# Side-chain swaps in a minibinder against a YraN family protein

A tyrosine, the very last residue of the target chain, marks one end of the site examined here. The target is a YraN family protein from Paracoccaceae, and the binder is a 71-residue minibinder. All structures and binding outcomes were computed, and none was measured.

Target sequence: MSGLVSYLSGLSAEQSVTMHYEARGCRTECQRWRGRHGEIDLITRDGADLVFVEVKKSKDFLRAAERVTRAQVQRIQATIFEFLEAQPNGQLTPFRFDVALVNAKGEMQIIENALAY

Starting binder sequence: MKKILFISIRMIMRGMLNPNATVTIARVVYVDNDEEIEEYLKEYRERYEELKKRDDVISISLSYEVREENQ

Modelled complex:
């Protein structure tokens, strides 16, 4: 239930997701980072690990979680590796990939460690 | 003064692409008073009990935190 406090003031899906990670102690590195291979919606840091987050709007939470696929992961993977090239430890930088689904009510379903690796 | 409620249900589920993946259902909302917080908590407790019964849920926890705006 969210009827008494409204996000009508314009919080986007990405803003809601960003606030969620910050509340968990993550430090936002970049939002909407654009490389040559694509764009990453949110890059945040959970301790020593970089966390790359894909933000998607979805009506159907639990079914959408069951449908996260390797093809979706592969689309962002080249962009992740491009970002890592600029890091001090390059491809040795510890990282994970998360998918955040957000519905019209602003509720989130986050799949942490969505990559099989 | 506005408060921010962070509330979540965190799960480990079978059938994920990565078996080490976790699934979190979460909300970040501005609330004016304790009654609104309790309404969200009631909703999430009910959902927690429903999700806990699913055969594909291996572990599950519910947590929340309330912060003052701009902290």
């Amino acid at each position: 239930m969210s009827g008494l406090v409204s996000y009508l003031s314009g919080l986007s899906a990405e803003q809601s997701v960003t606030m969620h990670y910050e509340a968990r102690g993550c430090r936002t590195e970049c939002q909407r980072w654009r490389g040559r291979h694509g764009e990453i919606d949110l890059i945040t840091r959970d301790g020593a690990d970089l966390v790359f987050v894909e933000v998607k709007k979805s009506k159907d939470f639990l079914r959408a979680a069951e449908r996260v696929t390797r093809a979706q992961v592969q689309r962002i993977q080249a962009t992740i590796f491009e970002f890592l090239e600029a890091q001090p430890n390059g491809q040795l930088t510890p990282f994970r990939f998360d998918v955040a689904l957000v519905n019209a009510k602003g509720e989130m379903q986050i799949i942490e460690n969505a990559l099989a690796y | 003064m506005k408060k921010i409620l962070f509330i979540s249900i965190r799960m480990i589920m079978r059938g994920m692409l990565n078996p080490n993946a976790t699934v979190t259902i979460a909300r970040v909302v501005y609330v004016d008073n304790d009654e609104e917080i309790e309404e969200y908590l009631k909703e999430y407790r009910e959902r927690y009990e429903e999700l806990k019964k699913r055969d594909d849920v291996i572990s599950i926890s519910l947590s929340y935190e309330v912060r003052e705006e701009n902290q």

In the starting model, the binder's second strand paired with a target strand through backbone hydrogen bonds: binder T22, T24 and A26 to target E112, I110 and M108, respectively. Binder I4, F6 and V28 gathered around M19 on a target helix, while binder R10 and R47 formed salt bridges with target E112 and E107. A script chose the swaps, and each mutant was compared with the parent, the best design up to that point.

## 1. V28I, Y30F, Y44F and R54V

Following V28I, Y30F, Y44F and R54V, the binder was predicted to bind about as strongly as before. On the second strand, I28 kept valine's contacts with target M19 and H20 and also reached M108, whereas F30 gave up tyrosine's contact with target L11. Removing the hydroxyl at helix position 44 ended a hydrogen bond to target E107, and loop residue 54 left target L62. Gains and losses may have cancelled, and the parent was kept.

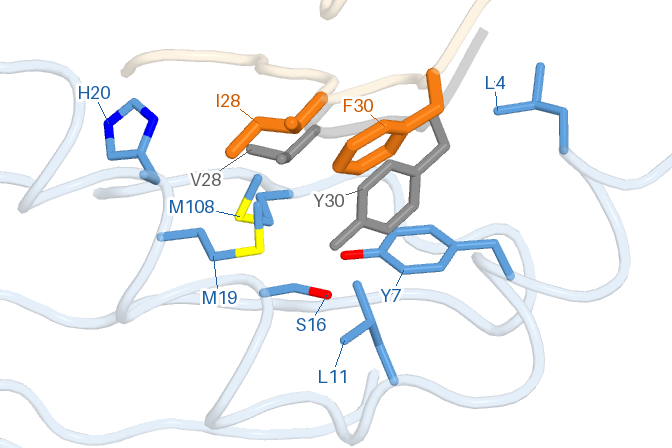
V28I and Y30F near target L11, M19, H20 and M108, with old side chains in gray, new ones in orange and target residues in blue. These views use one predicted model apiece and draw its polar contacts as dashes; the text counts only contacts that most of the models share.

## 2. L17F

L17F likely favored complex formation. The original loop leucine only grazed target V68, A114 and A116, and the phenylalanine made no lasting target contact. Binder T22 settled against target E112, while binder N18 and R67 lost hydrogen bonds to the target backbone. These contacts do not explain the gain, though the ring may have altered the shape of the loop. This mutant became the parent.

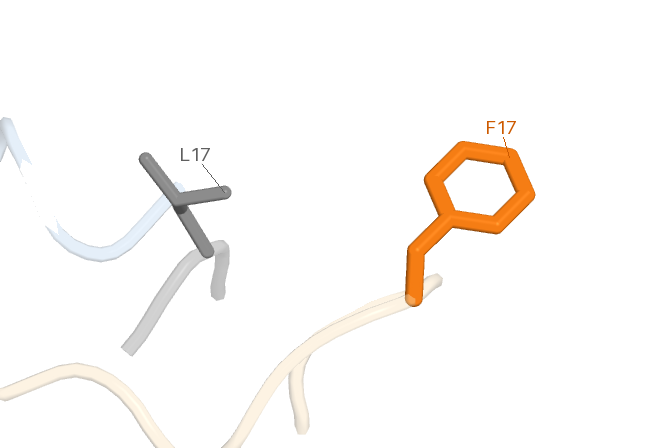
L17F, with the old binder laid onto the new pose and no target residue close enough to be drawn.

## 3. T22I

The T22I variant was computed to be roughly affinity-neutral. Near the start of the second strand, isoleucine lay against target E112 and kept the backbone hydrogen bond to it, as threonine had. Both residues are β-branched and suit a strand, and the hydroxyl appeared dispensable. The parent was unchanged.

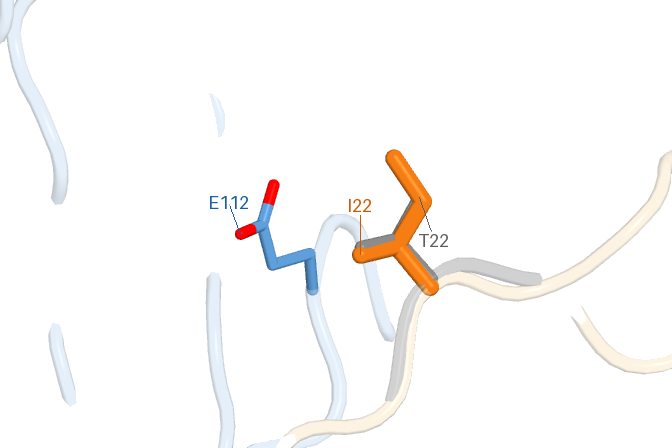
T22I beside target E112.

## 4. T22Y

With T22Y, the binder's predicted affinity fell. Tyrosine preserved both the backbone bond and the packing with target E112, and binder N18 regained a hydrogen bond to the backbone of target N113. The contacts therefore offer no clear cause, although a bulky, rigid ring may fit this position poorly. The swap was dropped.

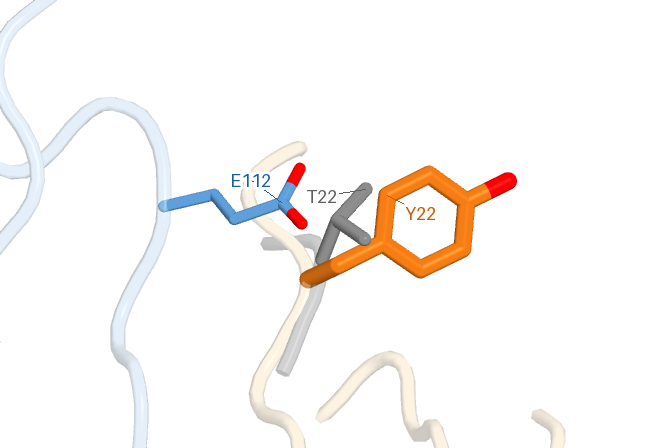
T22Y beside target E112.

## 5. R27E

The predicted effect of R27E on binding was essentially null. The second-strand arginine had hydrogen-bonded to the backbone of target K105 and rested against E107. Glutamate lost that bond and placed a like charge beside target E107, which also lost its contacts with binder I25 and Y44. Binder Y40 meanwhile gained contact with target V5. Positive charge did not seem essential here, and the parent stayed.

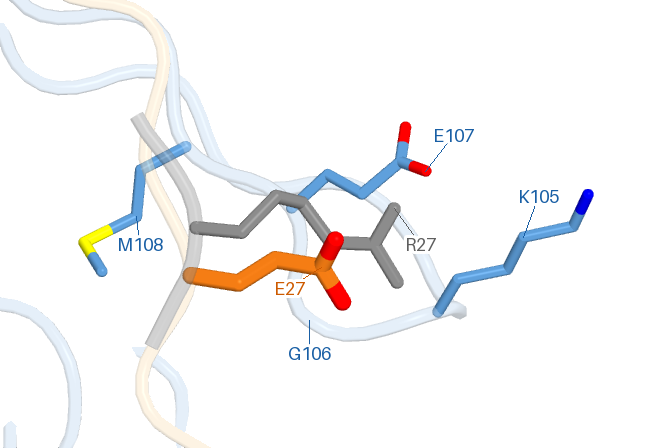
R27E near target K105, G106, E107 and M108.

## 6. I25L

I25L likely made the binder neither tighter nor looser than the parent. This second-strand side chain moved from target E107 to Q109, binder A26 gained contact with target H20, and binder Y44 lost its hydrogen bond to target E107. The two isomers seemed to offer comparable nonpolar surface, and the swap was not kept.

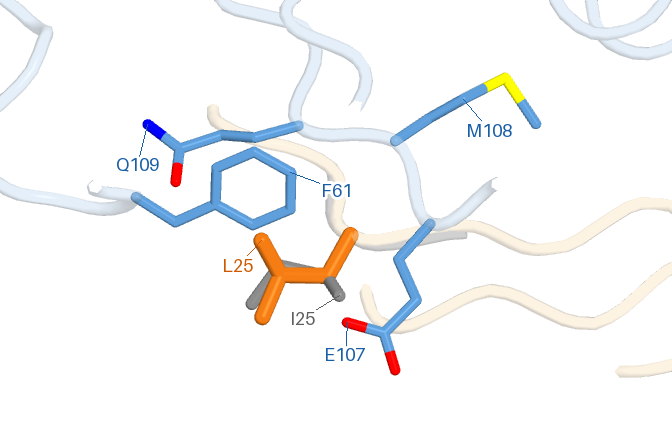
I25L near target F61, E107, M108 and Q109.

## 7. N18F, T22I, R27Q and E65Q

Following N18F, T22I, R27Q and E65Q, the binder was predicted to bind more strongly. On the third strand, Q65 formed a hydrogen bond to the backbone of target A23, where glutamate had made no lasting contact. An amide can donate to a backbone carbonyl, which a carboxylate cannot. Q27 kept arginine's contacts with target K105 and E107, and I22 kept threonine's with E112. Loop residue F18 only brushed target A116 and Y117, whereas asparagine had rested against Y117. Binder I25 and Y44 lost their packing and hydrogen bond, respectively, with target E107.

T22I alone had been neutral, but no single swap could be credited with the gain. All four were carried forward in the new parent.

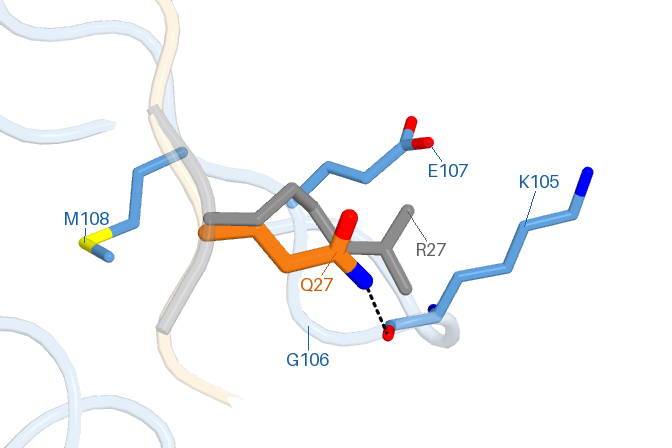
R27Q near target K105, G106, E107 and M108.

## 8. I4P, Q27M, E36K and Y44G

Together, I4P, Q27M, E36K and Y44G likely disfavored complex formation to a large degree. The mutant could not be placed reliably on the target, so its contacts were unknown. In the parent, I4 had rested against target M19, Q27 had bonded to the backbone of K105, and helix residues E36 and Y44 had made little or no contact. Proline in a strand and glycine in a helix both tend to destabilize a fold, which may have happened here. The mutant was discarded.

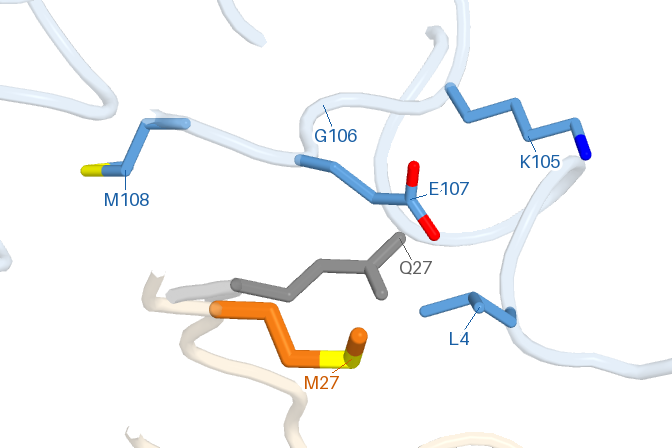
Q27M with target L4, K105, G106, E107 and M108.

## 9. I25L

In the current parent, I25L was computed to be about affinity-neutral. Isoleucine had only skimmed target M108, whereas leucine lay against Q109, and binder Q27 gained contact with target G106. As in mutant 6, the leucine contact brought no evident advantage, and I25 was retained.

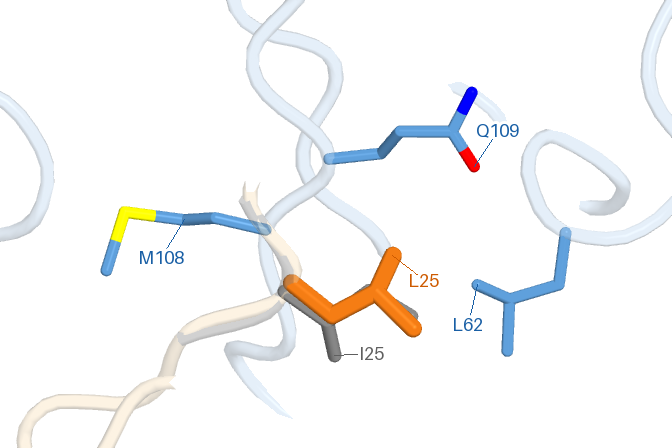
I25L near target L62, M108 and Q109.

## 10. V23T, Q27N, V28A and R54K

With V23T, Q27N, V28A and R54K, predicted affinity fell sharply. The binder shifted on the target, and A28 lost valine's packing with target M19, H20 and M108, merely grazing L8. The shorter N27 stayed against target E107 but no longer bonded to K105. T23 kept the contact with target Q109, and K54 lost a faint one with L62.

Binder N20, Y30 and R67 also lost contacts, while I25 and Y44 recovered theirs with target E107. Underfilling the nonpolar space at position 28 was a plausible cause, but it was not tested alone. The parent was kept.

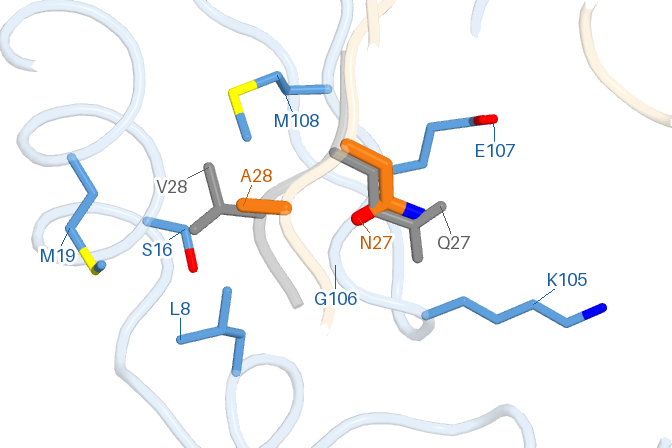
V28A and Q27N near target L8, S16, M19, K105, E107 and M108.

## 11. F18L, I22K, I25A and R54Q

The combined effect of F18L, I22K, I25A and R54Q on predicted binding was close to null. L18 sat more fully against target Y117 than phenylalanine had, and Q54 exchanged a glancing contact with target L62 for a hydrogen bond to R63. K22 kept isoleucine's contacts with target E112 without forming a salt bridge, and A25 skimmed M108 as its predecessor had. These positions appeared tolerant, and the parent stayed.

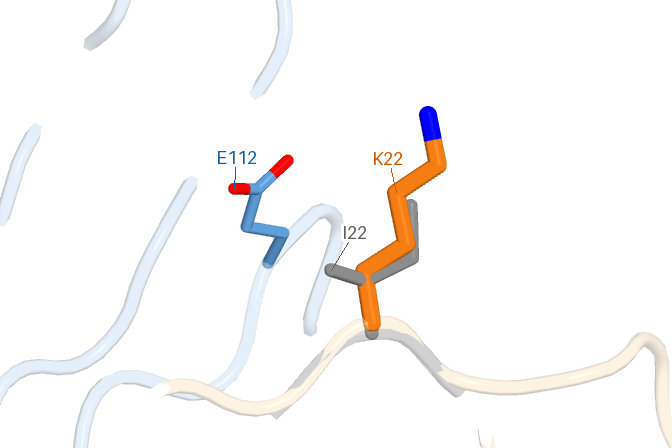
I22K beside target E112.

## 12. F18N, Q27G, V28I and Q65E

F18N, Q27G, V28I and Q65E likely made the binder looser than the parent. N18 and E65, both returns to the starting sequence, made no lasting target contact, so residue 65's bond to target A23 disappeared. G27 lost glutamine's contacts with target K105 and E107, and may also have loosened the strand. I28 preserved valine's packing with target M19, H20 and M108.

Binder A26 and Y30 lost packing against target M108 and L11, while Y44 and R67 regained hydrogen bonds. The loss could not be assigned to one swap, and none was kept.

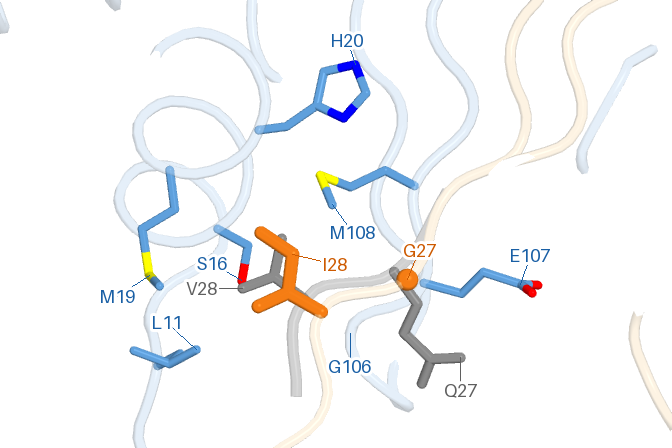
V28I and Q27G near target M19, H20, G106, E107 and M108.

## 13. E69A

Following E69A, the binder was expected to bind about as strongly as before. Neither side chain engaged the target from this C-terminal loop. Elsewhere, binder Q27 gained contact with target G106 and N20 lost its backbone hydrogen bond to target Y117, with no evident net effect. The parent was unchanged.

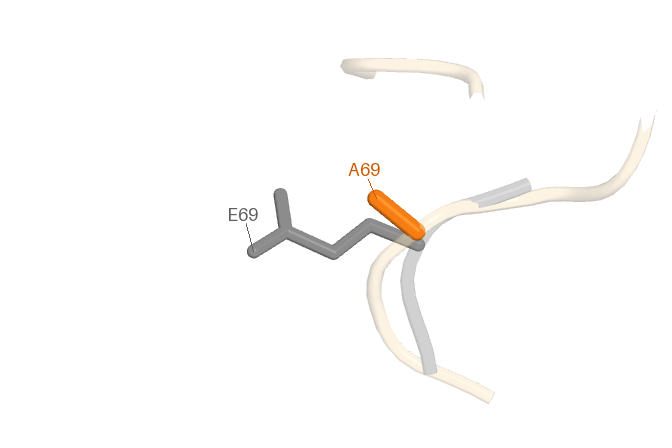
E69A, with no target residue close enough to be drawn.

## 14. F18M

F18M likely left complex formation largely unaffected. The flexible methionine settled against target Y117, where phenylalanine had only brushed A116 and Y117. As with leucine in mutant 11, closer contact from this loop position came with no clear benefit, and F18 was retained.

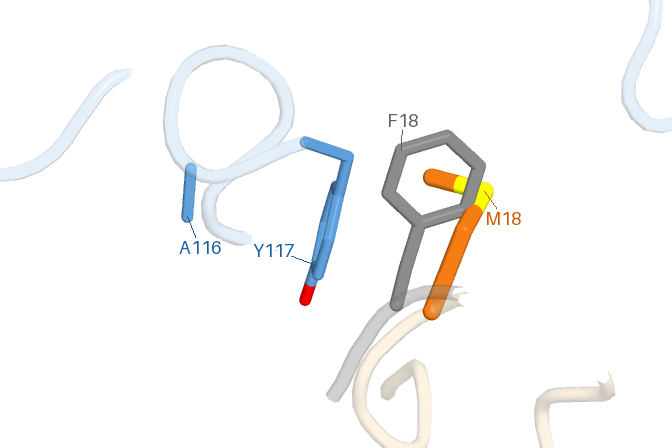
F18M near target A116 and Y117.

## 15. R47H

The R47H variant was predicted to be nearly affinity-neutral. The helix arginine had formed a salt bridge with target E107, and the shorter, mostly uncharged histidine made no lasting contact. Binder I25 and Q27 gained packing against target Q109 and G106. Either these compensated or the bridge contributed little. The parent stayed.

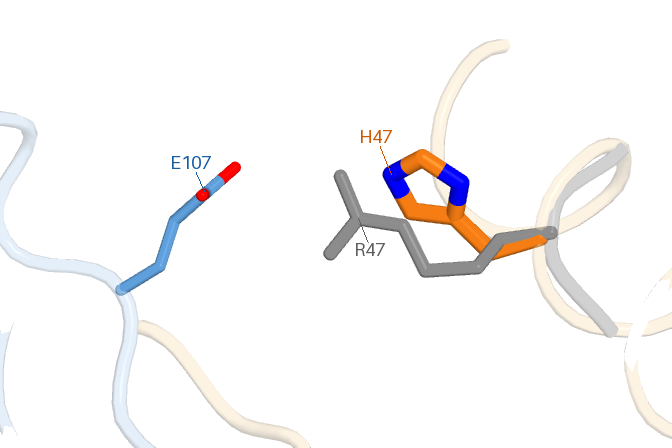
R47H near target E107.

## 16. F6L, R10V, F18Y and R67E

With F6L, R10V, F18Y and R67E, the binder's computed affinity fell steeply. On the first strand, L6 only grazed target M19 and A23, which the larger phenylalanine had covered. V10 lost the salt bridge to target E112, although it also removed a like charge from beside R24. On the third strand, E67 lost arginine's contact with target A23, and binder Q65 lost its bond to the same residue. Y18 only skimmed target Y117.

Poorer coverage of the target helix and the missing salt bridge could each have contributed. The mutant was discarded.

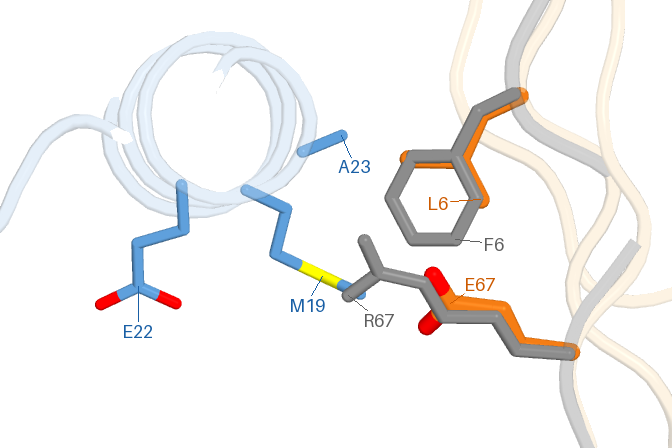
F6L and R67E near target M19, E22 and A23.

## 17. K2R

The predicted effect of K2R was essentially null. The swap conserved positive charge in the N-terminal loop, and neither side chain held a target contact. It was not carried forward.

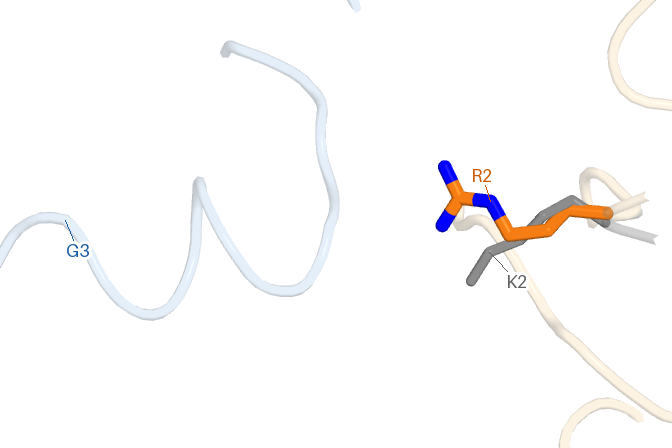
K2R near target G3.

## 18. M16P

M16P likely made the binder neither tighter nor looser than the parent. Neither residue engaged the target, and the loop apparently accommodated proline's restricted backbone. The parent was retained.

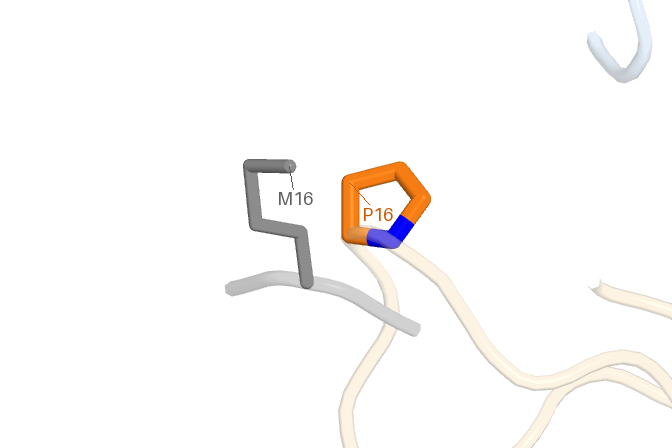
M16P, with no target residue close enough to be drawn.

## The final design and what the predictions favor

The best design overall was mutant 7, carrying L17F, N18F, T22I, R27Q and E65Q. It was predicted to bind far better than the starting design, with a confidently modelled interface.

Final binder sequence: MKKILFISIRMIMRGMFFPNAIVTIAQVVYVDNDEEIEEYLKEYRERYEELKKRDDVISISLSYQVREENQ

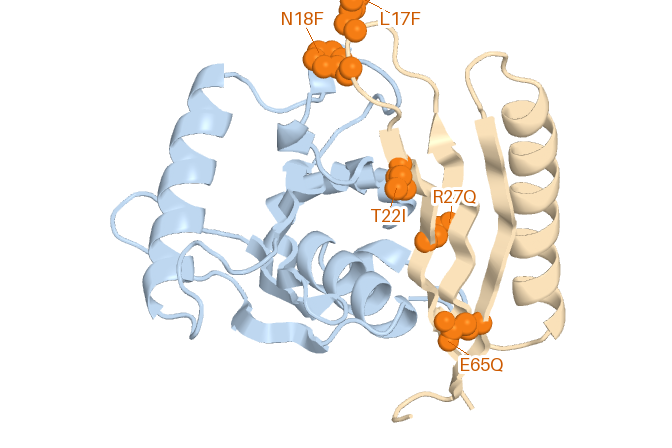
The final complex, with the target in pale blue, the binder in pale orange and side chains that differ from the start as orange spheres.

The predictions favored an intact strand pairing, from binder positions 22, 24 and 26 to target E112, I110 and M108, together with nonpolar cover for the target helix. Binder I4 and F6 covered target M19, with F6 also reaching A23. Valine or isoleucine at position 28 fitted among target M19, H20 and M108.

Around this core, the best model had phenylalanine at loop position 17, the only swap that improved predicted binding alone, and binder residues 19 to 21 against target Y117. Glutamines at 27 and 65 bonded to the backbone of target K105 and A23, while binder R10 paired with target E112 and R67 lay against A23. Position 22 accepted threonine, isoleucine or, in combination, lysine. Positions 18 and 25 were permissive, and the bonds from binder Y44 and R47 to target E107 appeared dispensable.

The predictions disfavored tyrosine at position 22. Less certainly, since these swaps occurred only in combinations, they argued against smaller side chains at 6 and 28, removal of R10 or R67, and proline or glycine within the binder's strands and helix.